# Mutational analysis of a minibinder against a winged helix-turn-helix regulator

The surface covered by the binder on its target, a bacterial winged helix-turn-helix transcriptional regulator, was largely helical. It ran from a loop near the N-terminus, along a helix bearing both charged and aliphatic side chains, to a patch contributed by the C-terminal region.

Target sequence: MKTRENNTPALTREALESAAHCLRTLAHPIRLQIVALLLSDELTVGDLASACQVTPAAASTHLGLMKDRGILRAERRGREVYYLVDETAVSGIIDCLRNRFGQK

The starting minibinder had 65 residues, arranged as two helices joined by a long loop.

Starting sequence: QSKKFEKAAKEAVDSVDKALERIEDSAKESGEDDKGEVSPEEAEEFQETFYKALDKIGKAMEEDS

Modelled complex:
Amino acid sequence: MKTRENNTPALTREALESAAHCLRTLAHPIRLQIVALLLSDELTVGDLASACQVTPAAASTHLGLMKDRGILRAERRGREVYYLVDETAVSGIIDCLRNRFGQK
Amino acid sequence: QSKKFEKAAKEAVDSVDKALERIEDSAKESGEDDKGEVSPEEAEEFQETFYKALDKIGKAMEEDS
Repeated sequence: MKTRENNTPALTREALESAAHCLRTLAHPIRLQIVALLLSDELTVGDLASACQVTPAAASTHLGLMKDRGILRAERRGREVYYLVDETAVSGIIDCLRNRFGQK
Repeated sequence: QSKKFEKAAKEAVDSVDKALERIEDSAKESGEDDKGEVSPEEAEEFQETFYKALDKIGKAMEEDS
């Protein structure tokens, strides 16, 4: 289950569906902020709630949705749960937004 | 919650969903559903739509700055 060395470059409808799915899930200001933070660090619910200025319950709801949709995964480390980006399309989306709007 | 952002995000997502629907409809009409591959023209059109959708979302995020 390592990397798919045979990652065929052919563009498929399935790949386009995955891109649309990712955008549909991330088109929310809090969820975009969450994934932007997670591209740099692996963070807990508490860390993300504080950084995004939302309650831990609200952060947990967004994180659970994104995990269920395959965007994030969770890792238990001792008594805490850390979240990580698990979808490669996320970095492309965030980079595109940063490049087009961060230069203004 | 910002209603301007919600509207922009919905329109952006809708445009991408419609582009995907057009590709799916084209595959049905041609009767060629070979491996689900898209033509270079279809891929380019989708990519342009996708980046325009991201532009719309980004502009909505910037509007209050």

All structures and outcomes were computed rather than measured, with the effect of mutations inferred from the predicted interface. Each design was made from, and compared with, the best sequence so far, termed the incumbent.

## E24D/F50W/D55T/G58L

Predicted binding was essentially unchanged by E24D/F50W/D55T/G58L. Binder position 24 exchanged a like-charge approach to target E17 for a salt bridge with target R13. W50 kept the phenylalanine's contacts with target A19, L23 and I93 and added a hydrogen bond to the A19 backbone, while L58 reached target L32, R100 and F101. T55, however, gave up the salt bridge to target R100. Gains and losses may have cancelled, and the starting sequence remained the incumbent.

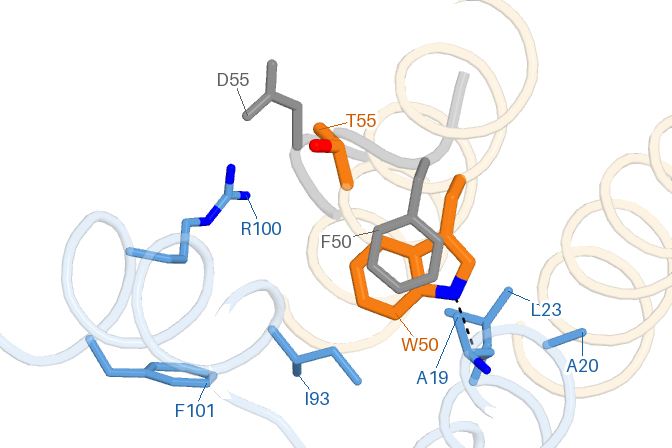
F50W and D55T with target A19, L23, I93 and R100, showing old side chains in gray, new ones in orange and target residues in blue. Dashes in these pictures mark polar contacts in a single prediction; the description keeps to bonds found in a majority of the models.

## F50L

On its own, F50L reduced predicted binding. The phenylalanine, in the binder's second helix, had rested against target A19, L23 and I93, whereas leucine only grazed L23. The smaller side chain probably left this hydrophobic patch underfilled, and the design was set aside.

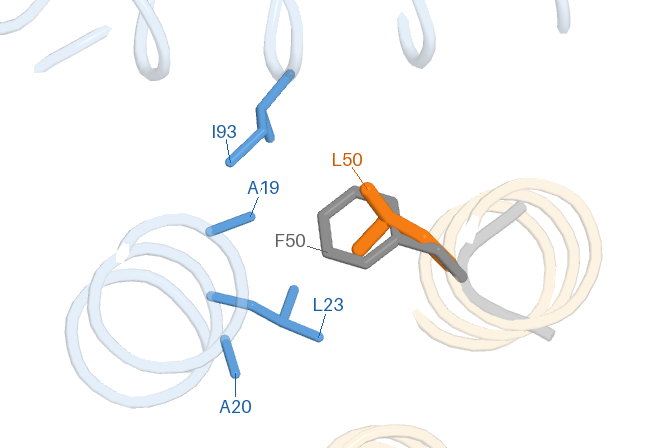
F50L beside target A19, A20, L23 and I93.

## D34E

The loop mutation D34E made no appreciable difference to predicted binding. Aspartate had no stable contact with the target, and the longer glutamate, carrying the same charge, only brushed target R13. The incumbent was kept.

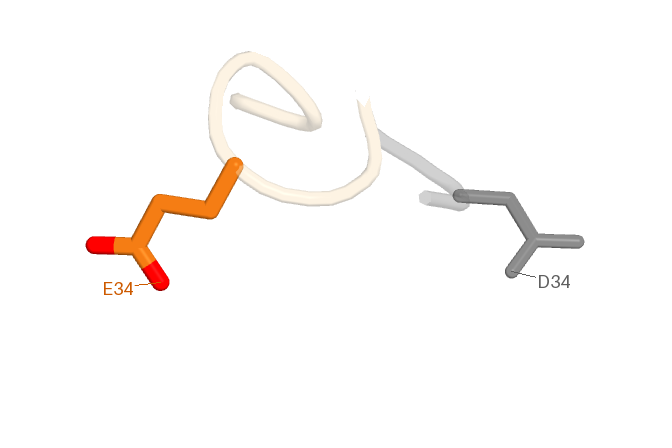
D34E, with the old binder superimposed on the new pose and no target residue near enough to be drawn.

## F5M/D17Y/A43W

F5M/D17Y/A43W greatly reduced predicted binding, and the binder could no longer be placed reliably. In the incumbent's first helix, F5 lay against target A27, H28 and P29, and D17 formed a salt bridge with target R24. Binder A43 had only marginal contact with target L11. Loss of the ring, loss of the charge or the bulk of tryptophan could each have been responsible.

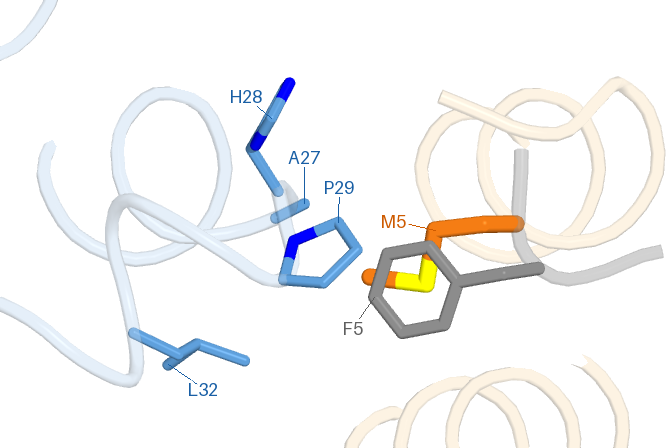
F5M with target A27, H28, P29 and L32.

## L20N/I23W/D55E

A large reduction in predicted binding followed L20N/I23W/D55E, for which no dependable pose emerged. Binder L20 had covered target L16 and E17, I23 had leaned on target R13, and D55 had paired with target R100. Polar asparagine is a poor substitute for a packed leucine, and tryptophan may have crowded the arginine, but neither effect was separated from the lengthening of the acid at position 55.

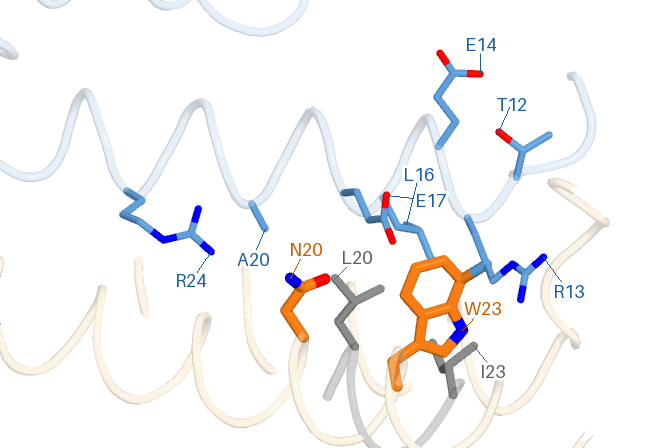
L20N and I23W among target residues including R13, L16, E17 and A20.

## D17Y/E24K/V38N/F50L

With D17Y/E24K/V38N/F50L, predicted binding was sharply reduced and the binding mode became uncertain. V38 had tied the binder loop to target L11 through a backbone hydrogen bond, with its side chain against target L11, R13 and L16. Asparagine would suit that largely nonpolar site poorly. The design also removed the acidic partner of target R24, reversed the charge near target E17 and included the previously unfavorable F50L, so no single cause could be assigned.

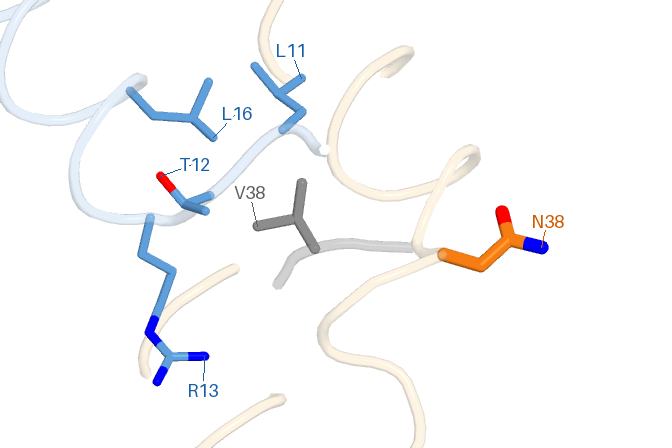
V38N, with the variant overlaid on the earlier design's pose, beside target L11, T12, R13 and L16.

## V38L/Y51S/K59D/E62D

Predicted binding was much reduced by V38L/Y51S/K59D/E62D. Binder L38 preserved the backbone bond to target L11 but packed against T12 in place of R13. In the second helix, S51 lost the tyrosine's packing against target C96 and R100, and D59 lost contact with target F101, although D62 retained it. New contacts elsewhere, including binder I57 with target L97, apparently did not compensate.

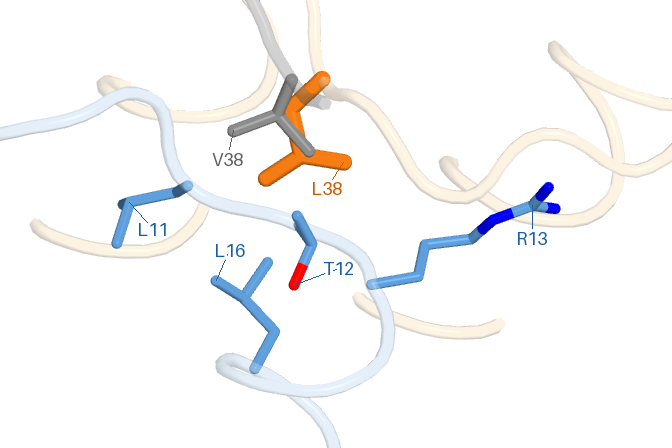
V38L with target L11, T12, R13 and L16.

## D33E/E37S/E62A

D33E/E37S/E62A left predicted binding about the same. The binder lost the D33 salt bridge to target R13, the packing of E37 against target A10 and that of E62 against target F101. These acidic side chains therefore seemed to contribute little, as is common for exposed contacts. The mutations were not retained.

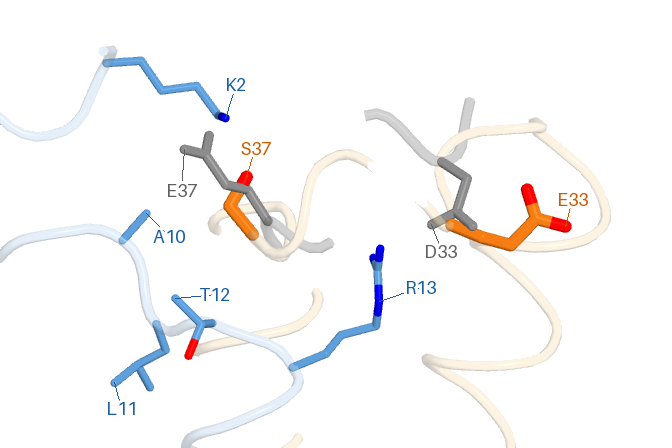
E37S and D33E near target K2, A10, L11, T12 and R13.

## E24N

Predicted binding was effectively unchanged after E24N. The neutral amide removed a negative charge from the vicinity of target E17 and formed a hydrogen bond to target R13. Although chemically reasonable, the exchange did not displace the incumbent.

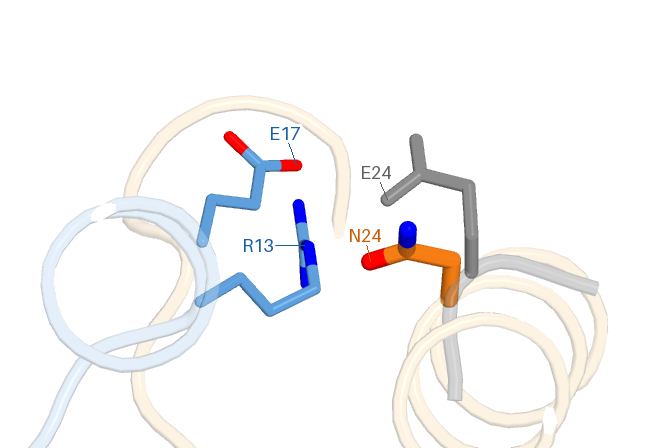
E24N with target R13 and E17.

## F5K/A27G/E37D

The combination F5K/A27G/E37D strongly reduced predicted binding. Lysine made none of the contacts that binder F5 had made with target A27, H28 and P29. Binder G27 kept only a trace of the alanine's contact with target R13, and D37 no longer lay against target A10. The missing aromatic ring was a plausible cause, although glycine may also have destabilized the first helix.

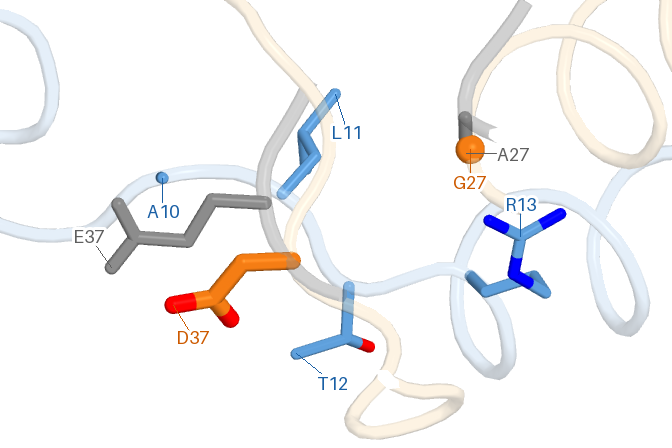
E37D and A27G with target A10, L11, T12 and R13.

## G36A

G36A had no clear effect on predicted binding. Alanine maintained the main-chain hydrogen bond to target R13, and binder D33 and K35 gained backbone hydrogen bonds to the same residue. The loop thus accommodated a methyl group, but the extra bonds brought no evident benefit, and the starting sequence was still the incumbent.

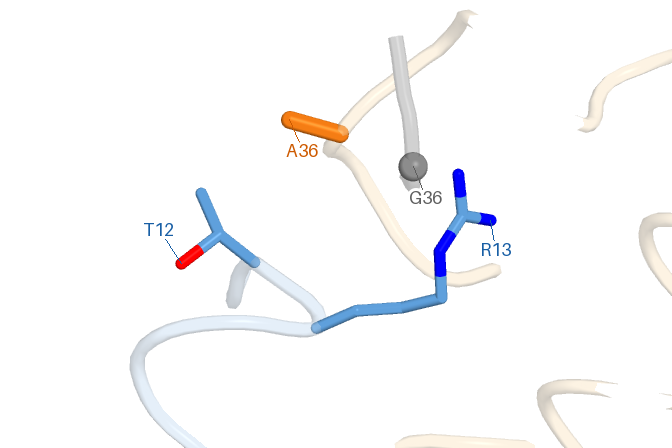
G36A beside target T12 and R13.

## Q1P/E24N/F50L

Q1P/E24N/F50L improved predicted binding and became the incumbent. At the binder's N-terminus, glutamine had scarcely reached target H28, whereas proline packed against both H28 and P29. Binder N24 made only glancing contact with target R13 and E17, as did L50 with target L23.

Since E24N alone had been neutral and F50L alone unfavorable, the fit of the rigid proline against two target rings was a plausible source of the gain. Q1P was not examined alone, however, and the three mutations may have depended on one another.

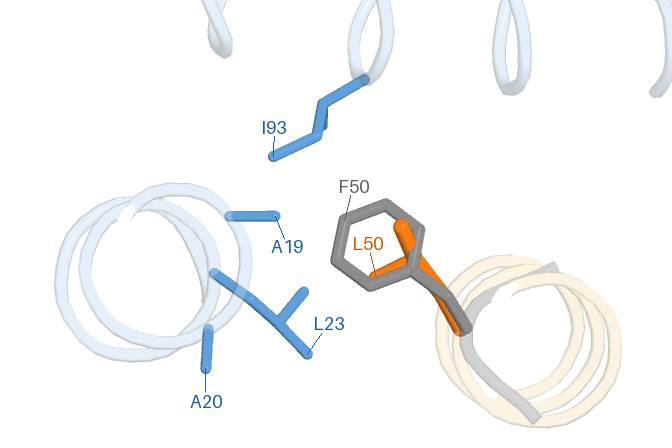
F50L with target A19, A20, L23 and I93.

## Y51E

On the new incumbent, Y51E left predicted binding largely unchanged. Glutamate preserved the tyrosine's contact with target C96 and added a salt bridge to target R100. The cost of desolvating the charges may have offset their attraction, and the mutation was not carried forward.

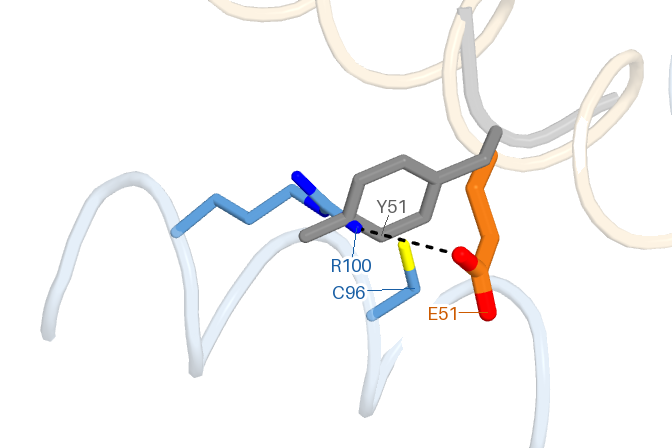
Y51E with target C96 and R100.

## E21K/E32L/D34E/G36A

Predicted binding was improved by E21K/E32L/D34E/G36A, and all four mutations were carried forward. Binder position 21 had no persistent target contact before or after. In the binder loop, L32 gained a backbone hydrogen bond to target R13, and A36 kept the one made by glycine. E34 formed main-chain bonds with target R13 and E14 and packed against E14 despite their like charges. Binder D33 also gained a backbone bond to target R13, and K35 a salt bridge to target E14.

The pattern suggested that the loop had settled more closely over the start of the target helix. D34E and G36A had each been neutral in the starting sequence, so the gain presumably required the other mutations or the combined context.

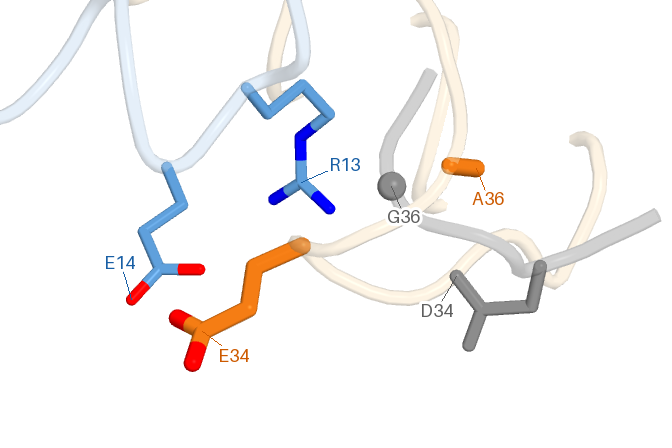
D34E and G36A with target R13 and E14, the old binder being superimposed on the new pose.

## Y51K

The single mutation Y51K improved predicted binding and was adopted. Lysine itself made only slight contact with target C96, against which tyrosine had packed. The gains lay nearby: binder Q47 formed a hydrogen bond to the backbone of target G92, and L50 now met target I93 and C96. Binder K59 and E62 meanwhile ceased to pack against target F101.

A small repositioning of the second helix may have been responsible. Removing the ring did not appear sufficient, since glutamate had been neutral and serine had been part of a much poorer design, albeit in earlier backgrounds. The contacts did not reveal why lysine differed.

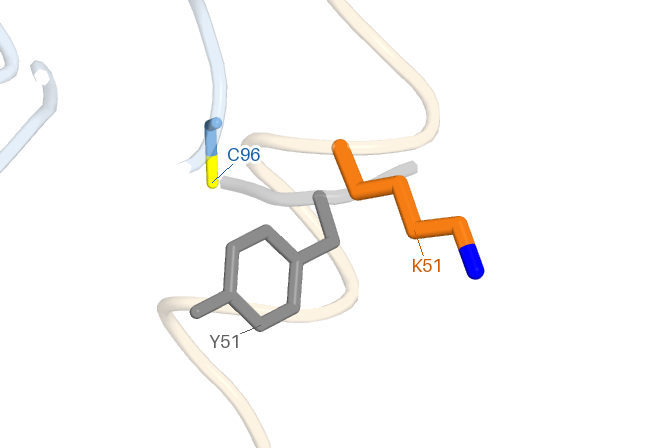
Y51K beside target C96.

## L32H/D33E/V38K/L54F

L32H/D33E/V38K/L54F severely reduced predicted binding and yielded no trustworthy pose. Binder L54 had been surrounded by target L23, I93, C96, L97 and F101, a site that may have had no room for phenylalanine. V38K introduced a charge where valine had met target L11 and L16, and the other two mutations altered loop residues bonded to target R13. Their separate contributions were unresolved.

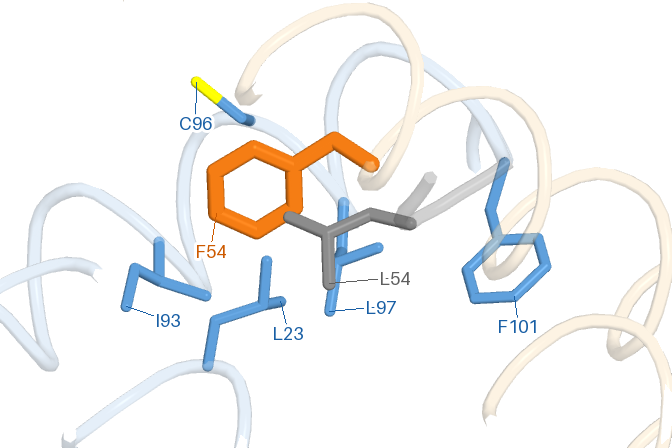
L54F among target L23, I93, C96, L97 and F101.

## F5V/L20F/E37R/A53V

Predicted binding was greatly reduced with F5V/L20F/E37R/A53V, and the complex could not be modelled with confidence. The mutations shrank the side chain facing target A27, H28 and P29, enlarged those facing target L16 and L23, and reversed a charge beside target A10. Three of the four preserved hydrophobicity, so a mismatch of shape was possible, though the arginine could not be excluded. The incumbent stood.

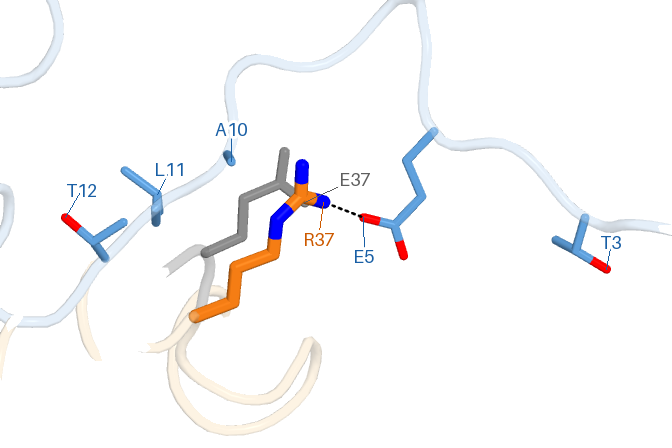
E37R with target T3, E5, A10, L11 and T12.

## The resulting design and the preferences of the target

The best design overall was Q1P/E21K/E24N/E32L/D34E/G36A/F50L/Y51K. Its predicted binding was greatly improved over that of the starting sequence, and its interface was modelled with confidence.

Final sequence: PSKKFEKAAKEAVDSVDKALKRINDSAKESGLDEKAEVSPEEAEEFQETLKKALDKIGKAMEEDS

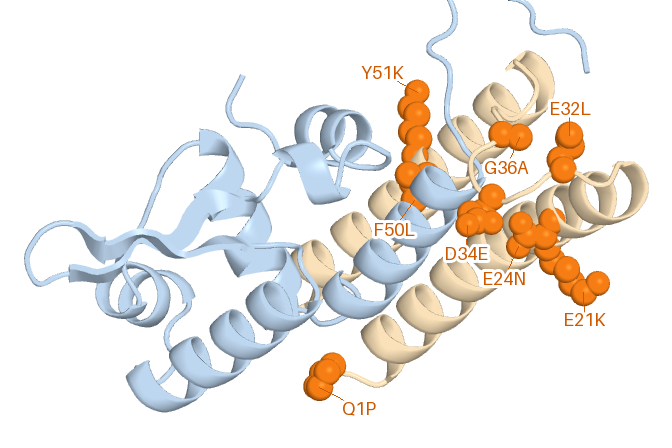
The whole final complex, with the target in pale blue, the binder in pale orange and side chains that differ from the start as orange spheres.

Along the binder's first helix and N-terminus, the predictions favored rings at positions 1 and 5 against target H28 and P29. Aliphatic V13, V16 and L20 lined the target helix from L16 to R24, acidic D17 paired with target R24, and neutral N24 hydrogen bonded to target R13 and E17. In the loop, the preferred arrangement had binder residues 32 to 36 engaging target R13 and E14, mostly through backbone bonds, with a compact valine at 38 against target L11 and L16.

On the second helix, binder F46, L50, L54, I57 and M61 supplied the hydrophobic face, while D55 and E62 formed salt bridges with target R100. Lysine was favored at position 51. Leucine at 50 was unfavorable alone and advanced only alongside other mutations.

The predictions argued against replacing binder F5, L20 or V38, removing the charge of D17, or enlarging L54. Every design that did so showed a large reduction in predicted binding, although each carried other mutations as well. Simply adding a salt bridge or hydrogen bond was often neutral, and the favored designs kept these hydrophobic anchors while extending contact around them.